Mutations in a nanobody directed at a Bacillota transposase

A phenylalanine on a helix of the target, a transposase from Bacillota, meets side chains from all three binding loops (CDRs) of the starting nanobody. All structures and outcomes described here are computed, and none has been tested by experiment.

Target sequence, possibly a single domain: RCLVHIQRNICAKVRVSDRKEVANEFKEVYRSKSKEEAVTSLKKFIDKWKHKYPSMVKSLSNNDYLFTFYDYPESV

Starting nanobody: QVQLVESGGGSVQAGGSLRLSCAASGSIAGALGVGWYRQAPGKQRELVAAILKRGRLLYADFVKGRFTISRDNAKNTVYLQMNSLKPEDTAVYYCKALFLDVNSDELFHDYWGQGTQVTVSS

Here is the predicted structure of the unmutated complex.
Amino acid sequence: RCLVHIQRNICAKVRVSDRKEVANEFKEVYRSKSKEEAVTSLKKFIDKWKHKYPSMVKSLSNNDYLFTFYDYPESV
Amino acid sequence: QVQLVESGGGSVQAGGSLRLSCAASGSIAGALGVGWYRQAPGKQRELVAAILKRGRLLYADFVKGRFTISRDNAKNTVYLQMNSLKPEDTAVYYCKALFLDVNSDELFHDYWGQGTQVTVSS
Repeated sequence: RCLVHIQRNICAKVRVSDRKEVANEFKEVYRSKSKEEAVTSLKKFIDKWKHKYPSMVKSLSNNDYLFTFYDYPESV
Repeated sequence: QVQLVESGGGSVQAGGSLRLSCAASGSIAGALGVGWYRQAPGKQRELVAAILKRGRLLYADFVKGRFTISRDNAKNTVYLQMNSLKPEDTAVYYCKALFLDVNSDELFHDYWGQGTQVTVSS
């Protein structure tokens, strides 16, 4: 199932049958150990899902985590 | 494409205030966020403050309580109000807009201004 705080907007745009797979694959982005690895994981995620869930992929432009991840990598 | 122009820098006495403006040539409403960064001589560029697309504000620990970021989407402009300035705030201040383009191979596109000098005298 989708994680509450990071992934709720993503999961709201995905059919129930795919939510676990989508959530697990997006988790690899925020669990990456480097900026390069995370950008690679995000590109893979987008390429896999953009044709099936174009609205979900487009919504990533509103995801605050992606800003903090990209511009604030050494935080916490 | 977006071009960013900073203004409002200058010299001020310690304890003084300055207001920086970042005017964009195109819409920044679609950016993941717009931030102010600074670089002092011999130091790495560091985030000062950012305003995210959904309106969340981020501040570096060193500026908490003294600086305020805001945005006017109608004017495509982001502001940094800097109060209680200290000599250690002396730096070139840069504005940056970050975009996510899910259709590009690079995904993330950042656009930087040329910078505006802030000098705080003791």

Residues are numbered sequentially along each chain, not by an antibody scheme. CDR1 and CDR2 gather around that phenylalanine, target Phe67, while CDR3 extends over target Leu42, Ile46 and Leu66. Binder Tyr37 and Lys96 make polar contacts with target Asp71. Each variant adds one mutation to the running best, initially the starting nanobody, and is compared with it.

The first variant has tryptophan in place of Leu107, a CDR3 residue lying against target Leu42, Lys43 and Ile46. In this binder, the mutation greatly reduces predicted binding, and it is dropped. No reliable bound arrangement emerges, so the new contacts are unknown. The indole ring may be too large for this stretch of helix.

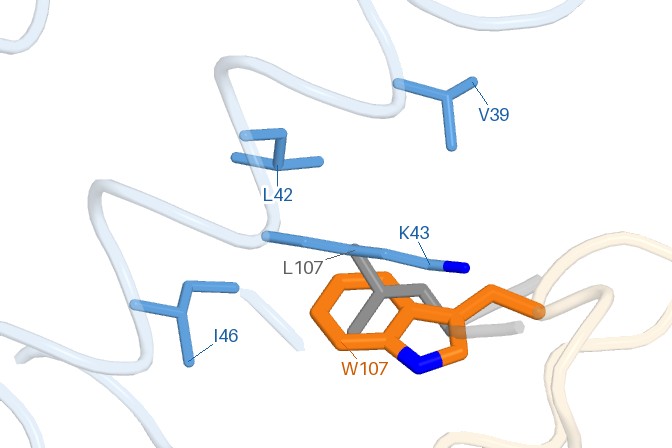
Tryptophan in place of binder Leu107 near target Leu42, Lys43 and Ile46, with the old side chain gray, the new one orange and target residues blue. Here and below, any dashes link polar atoms that lie close in one sampled model; some don't hold up in repeat predictions, and the text doesn't count them.

The next variant has valine in place of Leu32, which reaches from CDR1 to target Ser61, Leu66 and Phe67. Its predicted affinity exceeds that of the running best, and Val32 is carried forward. Valine keeps Ser61 and Phe67 but gives up Leu66, while binder Lys53 gains contact with Ser61. The shorter side chain may let the neighboring loops settle more comfortably.

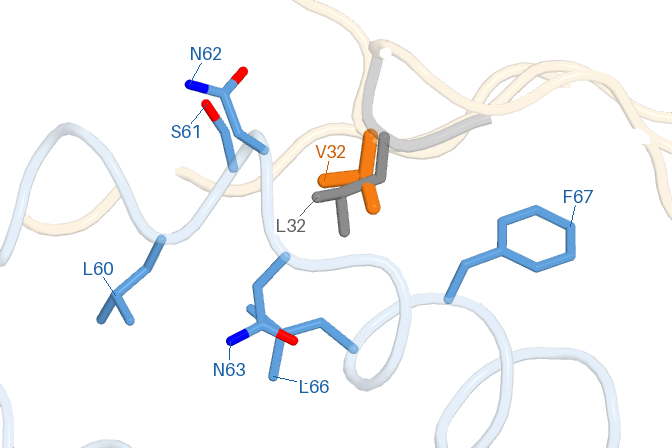
Valine in place of binder Leu32, beside target Ser61, Leu66 and Phe67.

Lysine in place of Arg54 changes a CDR2 residue that touches target Asn62. The modeled complex is essentially unaffected, and arginine stays. Lysine also touches Asn62, although binder Lys53 loses Ser61. Either long, positive side chain appears able to supply this contact.

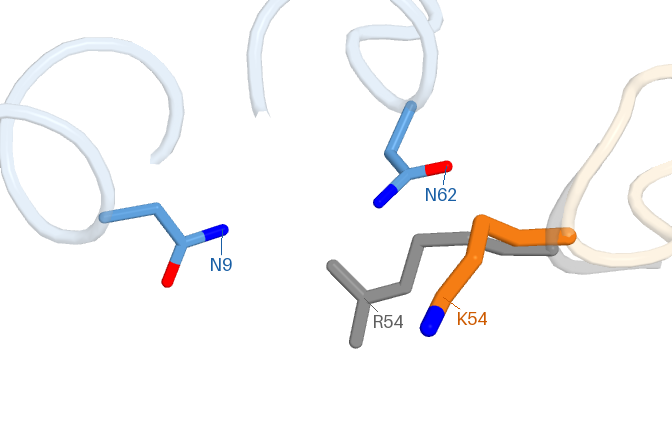
Lysine in place of binder Arg54, with target Asn9 and Asn62.

Tyrosine in place of Lys96 alters the base of CDR3, where the lysine forms a salt bridge with target Asp71. Predicted binding to the target is impaired, and lysine is retained. The tyrosine rests against target Phe67, but this aromatic contact apparently does not repay the loss of the charge pair.

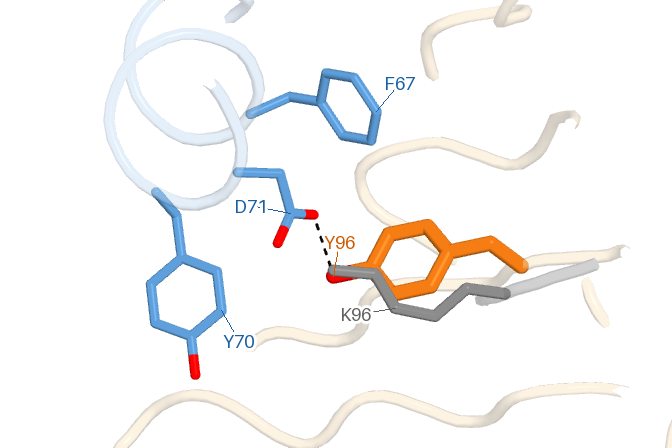
Tyrosine in place of binder Lys96, near target Phe67, Tyr70 and Asp71.

Isoleucine in place of Leu58 reshapes a CDR2 side chain that contacts target Phe67. Computed binding remains comparable, and the running best is unchanged. Isoleucine meets the same ring, suggesting that the branching of this hydrophobic side chain matters little.

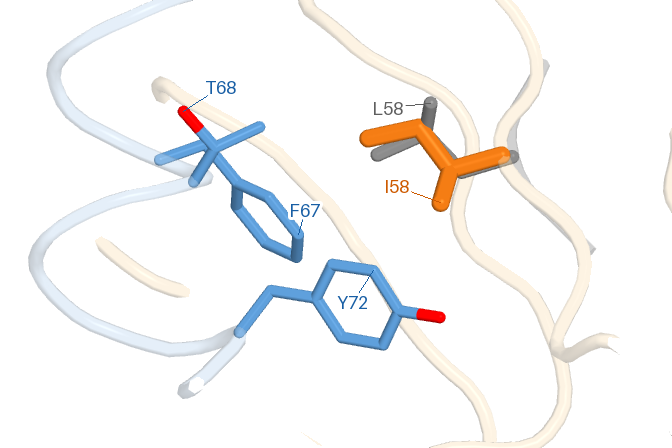
Isoleucine in place of binder Leu58, near target Phe67, Thr68 and Tyr72.

Also in CDR2, tyrosine in place of Leu52 changes a residue lying against target Asp64 and Phe67. The mutation boosts predicted binding, and Tyr52 joins Val32 in the running best. Tyrosine keeps both contacts and adds a hydrogen bond to target Asp71. Binder Lys53 and Arg54 gain backbone hydrogen bonds with Asp64, and binder Leu47 reaches Asp71, while Ala50 leaves Phe67 and Lys53 loses its close fit to Ser61 and Asn62. Tyrosine probably suits the position because its ring covers a nonpolar surface while its hydroxyl reaches a carboxylate.

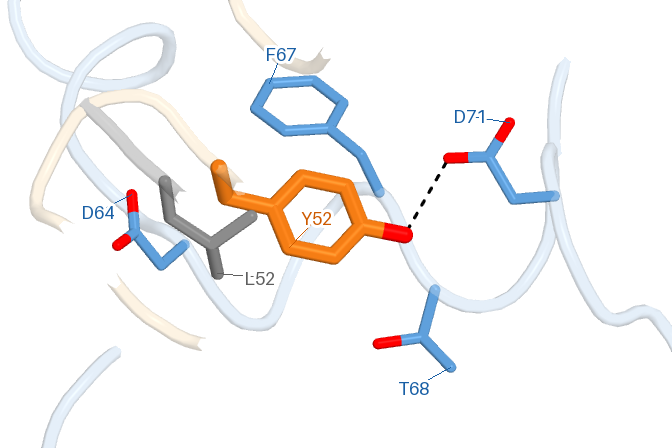
Tyrosine in place of binder Leu52, among target Asp64, Phe67 and Asp71.

Phenylalanine in place of Tyr52 removes the hydroxyl bonded to target Asp71 and leaves the ring that meets Asp64 and Phe67. The expected affinity trails that of the running best by a wide margin, so tyrosine stays. The ring keeps its partners and adds target Thr68, but the bond to Asp71 disappears, as do hydrogen bonds from binder Arg56 to Asp64 and Thr68. Since the side chains differ only in the hydroxyl, that group likely anchors this arrangement of CDR2.

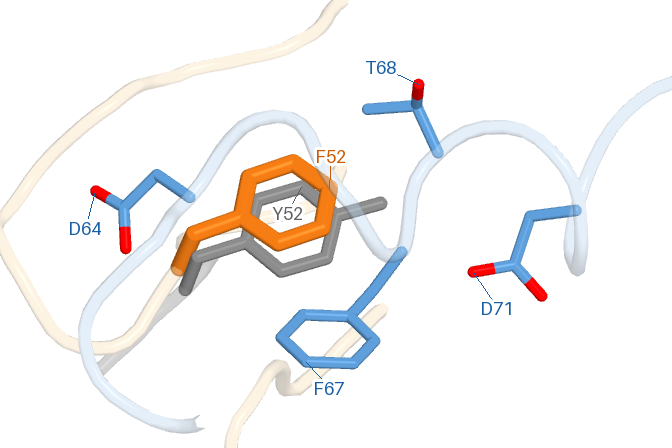
Phenylalanine in place of binder Tyr52, among target Asp64, Phe67, Thr68 and Asp71.

Arginine in place of Tyr52 presents a positive charge to the same target residues, Asp64, Phe67 and Asp71. The modeled complex is strongly destabilized, and the mutation is dropped. Arginine does form a salt bridge with Asp71 and a hydrogen bond to the Phe67 backbone. However, binder Tyr37 loses its hydrogen bond to Asp71, and binder Leu58 and Asp61 lose target Tyr72. A flexible cation may disturb the groups already around Asp71, which the rigid, neutral tyrosine can join.

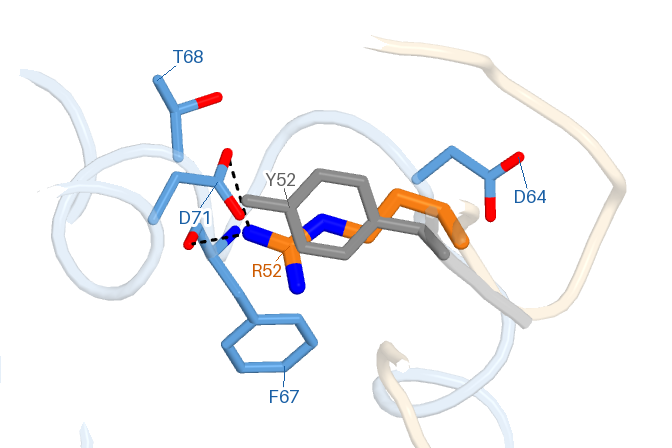
Arginine in place of binder Tyr52, among target Asp64, Phe67 and Asp71.

Serine in place of Asp110 shortens a CDR3 residue that touches and hydrogen bonds to target Tyr70. Predicted binding is weakened, and aspartate is retained. Serine makes no lasting contact with the target, and links from binder Phe108 to Phe69 and binder Asp61 to Tyr72 also lapse. It is probably too short to take over the hydrogen bond.

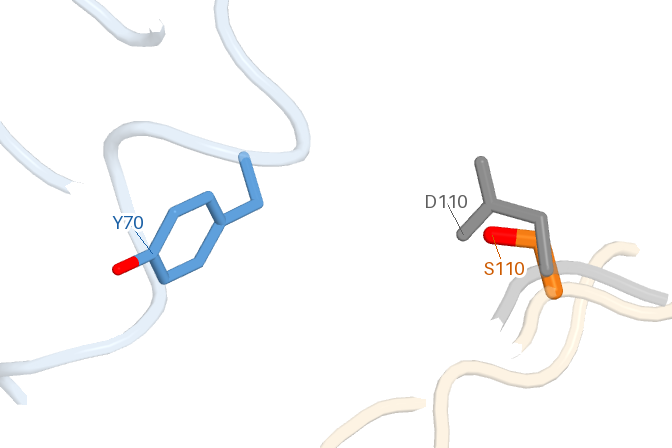
Serine in place of binder Asp110, with target Tyr70.

Asparagine in place of Lys96 puts a short, neutral amide at the site of the salt bridge to target Asp71. Computed binding deteriorates sharply, and lysine stays. Asparagine holds no steady contact with the target, and binder Leu47 and Tyr52 lose Asp71 as well. Polarity alone seems insufficient, and the lysine may help position Asp71 for its other partners.

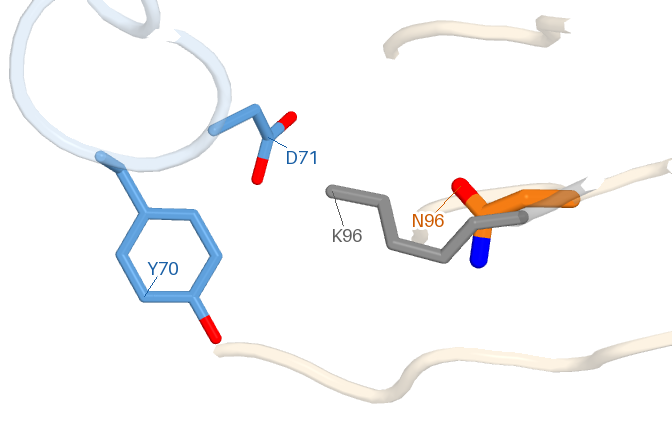
Asparagine in place of binder Lys96, near target Tyr70 and Asp71.

Alanine in place of Leu100 trims a CDR3 side chain that, in the running best, contacts target Ser61 and Phe67. The mutation greatly reduces predicted binding and is dropped. Alanine retains only Phe67, and the backbone hydrogen bond from binder Asp61 to target Tyr72 is lost. A methyl group likely leaves a gap where leucine provides nonpolar surface.

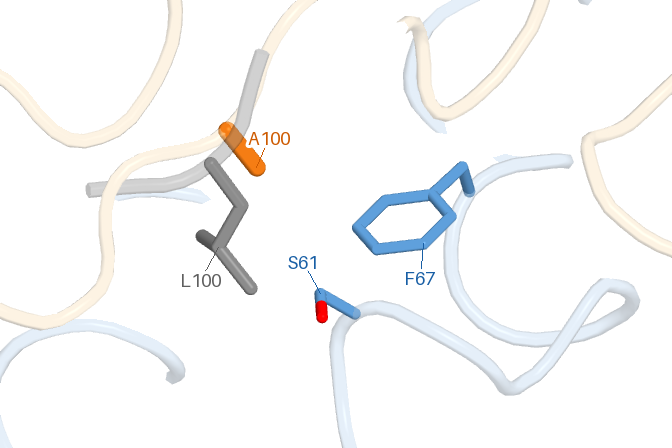
Alanine in place of binder Leu100, beside target Ser61 and Phe67.

Lysine in place of Arg54 is tested again, now with Tyr52 present and the arginine touching target Asn62 and Asp64 and making a backbone hydrogen bond to Asp64. The predicted affinity roughly equals that of the running best, which keeps arginine. Lysine reproduces all of these interactions, as is reasonable for a similar side chain and a bond made through the main chain.

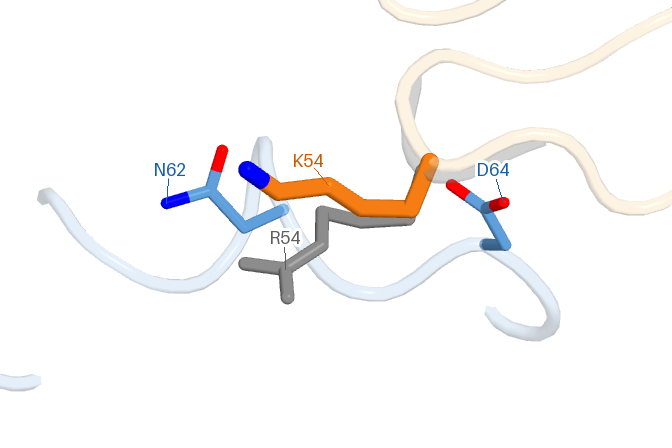
Lysine in place of binder Arg54, beside target Asn62 and Asp64.

Threonine in place of Ala50 enlarges a CDR2 residue that only grazes target Asp71. The modeled complex is about as stable as before, and alanine stays. Threonine likewise just brushes Asp71, and binder Asp61 loses its bond to target Tyr72. That bond also vanishes in several weaker variants, but its loss here suggests that it does not by itself explain them.

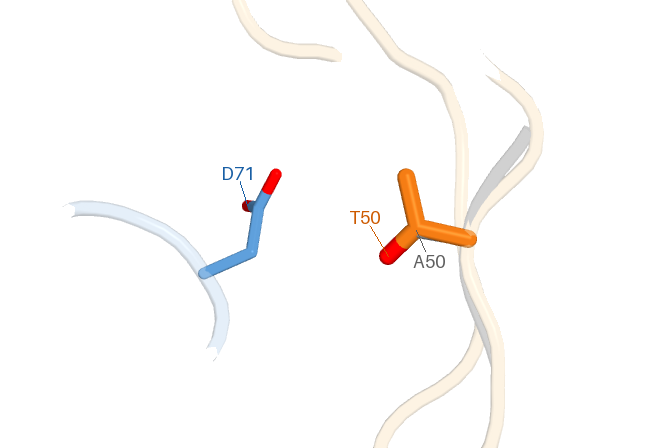
Threonine in place of binder Ala50, with target Asp71.

Isoleucine in place of Lys96 sets a branched hydrocarbon where the lysine pairs with target Asp71. Predicted binding is severely impaired, and lysine is retained. Isoleucine has no persistent target contact. Binder Arg56 takes up a salt bridge with Asp71, but binder Tyr37 loses Asp71, Tyr52 loses Phe67 and Leu47 loses Tyr72. As with tyrosine and asparagine, the likely cost is the missing long, positive side chain, for which a charge supplied from elsewhere does not compensate.

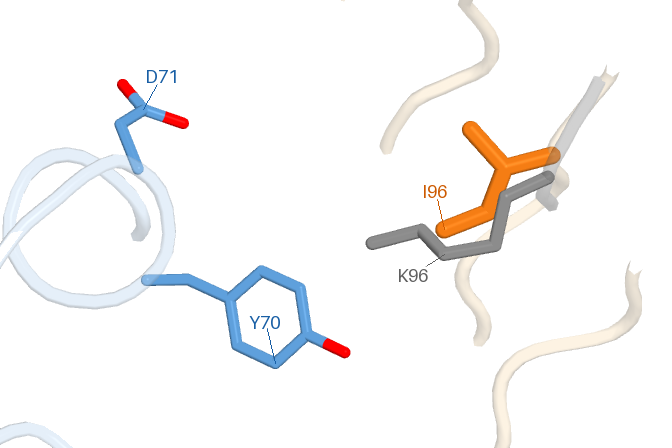
Isoleucine in place of binder Lys96, near target Tyr70 and Asp71.

Phenylalanine in place of Leu100 brings a ring to the CDR3 position touching target Ser61 and Phe67. Computed binding improves, and Phe100 is carried forward. The ring keeps both contacts and extends to target Leu42, Leu60 and Leu66. Binder Leu98 gains Phe67 and Lys53 regains its fit against Asn62, while Val32 loses Ser61 and Lys53 loses its backbone bond to Asp64. The progression from alanine through leucine to phenylalanine suggests a hydrophobic pocket that the smaller residues underfill.

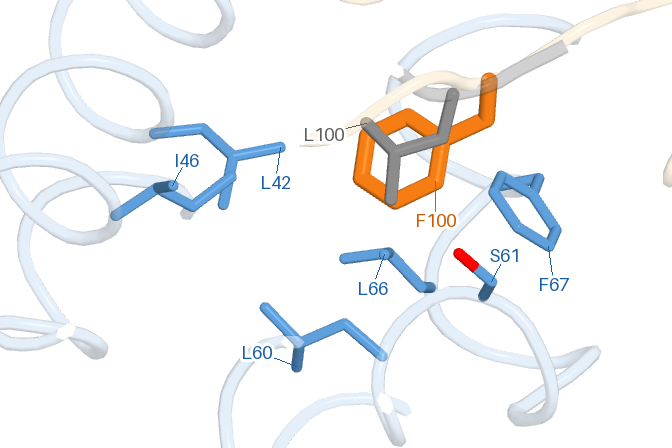
Phenylalanine in place of binder Leu100, among target Leu42, Leu60, Ser61, Leu66 and Phe67.

Glutamate in place of Leu98 introduces a charge at a CDR3 position resting on target Phe67 and Tyr70. The mutation greatly reduces predicted binding, and leucine stays. Glutamate leaves both rings for a salt bridge with target Lys35. Binder Lys96 ends up near that same positive charge, and binder Tyr37 and Leu47 lose Asp71. The new ion pair probably cannot offset the lost nonpolar contact and the repulsion between the lysines.

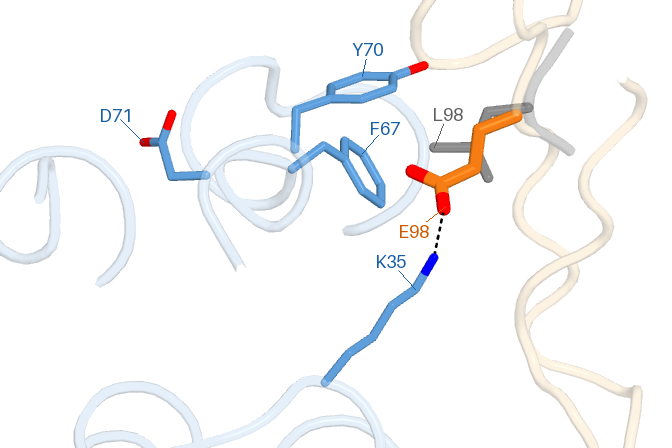
Glutamate in place of binder Leu98, with target Lys35, Phe67, Tyr70 and Asp71.

The best design overall carries Val32, Tyr52 and Phe100. Its interface is modeled with confidence, and its predicted binding is far better than that of the starting nanobody.

Final nanobody: QVQLVESGGGSVQAGGSLRLSCAASGSIAGAVGVGWYRQAPGKQRELVAAIYKRGRLLYADFVKGRFTISRDNAKNTVYLQMNSLKPEDTAVYYCKALFFDVNSDELFHDYWGQGTQVTVSS

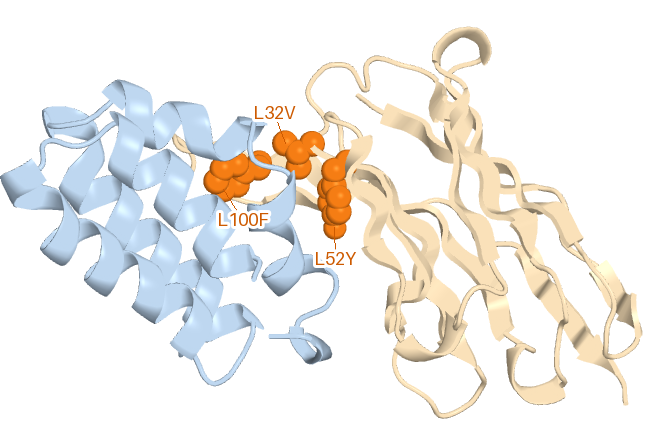
The whole final complex, with the target pale blue, the binder pale orange and the side chains that differ from the start as orange spheres.

Against this target, the predictions favor close nonpolar contact around Phe67 and the adjoining leucines, together with well-placed polar partners for Asp71. On the binder, the nonpolar part calls for phenylalanine at 100, leucine at 98 and 107, and the compact valine at 32. The polar part calls for lysine at 96 and tyrosine at 52, supported by Tyr37, with aspartate at 110 bonding to target Tyr70. Positions 50, 54 and 58 tolerate the modest changes tried, without predicted gain.

The predictions disfavor removing the charge at 96, losing the hydroxyl at 52, shrinking 100 or 110, placing tryptophan at 107 and putting an acid at 98. They also caution against judging a mutation by a new salt bridge, since those formed by arginine at 52 and glutamate at 98 come with broken contacts nearby and much weaker modeled binding.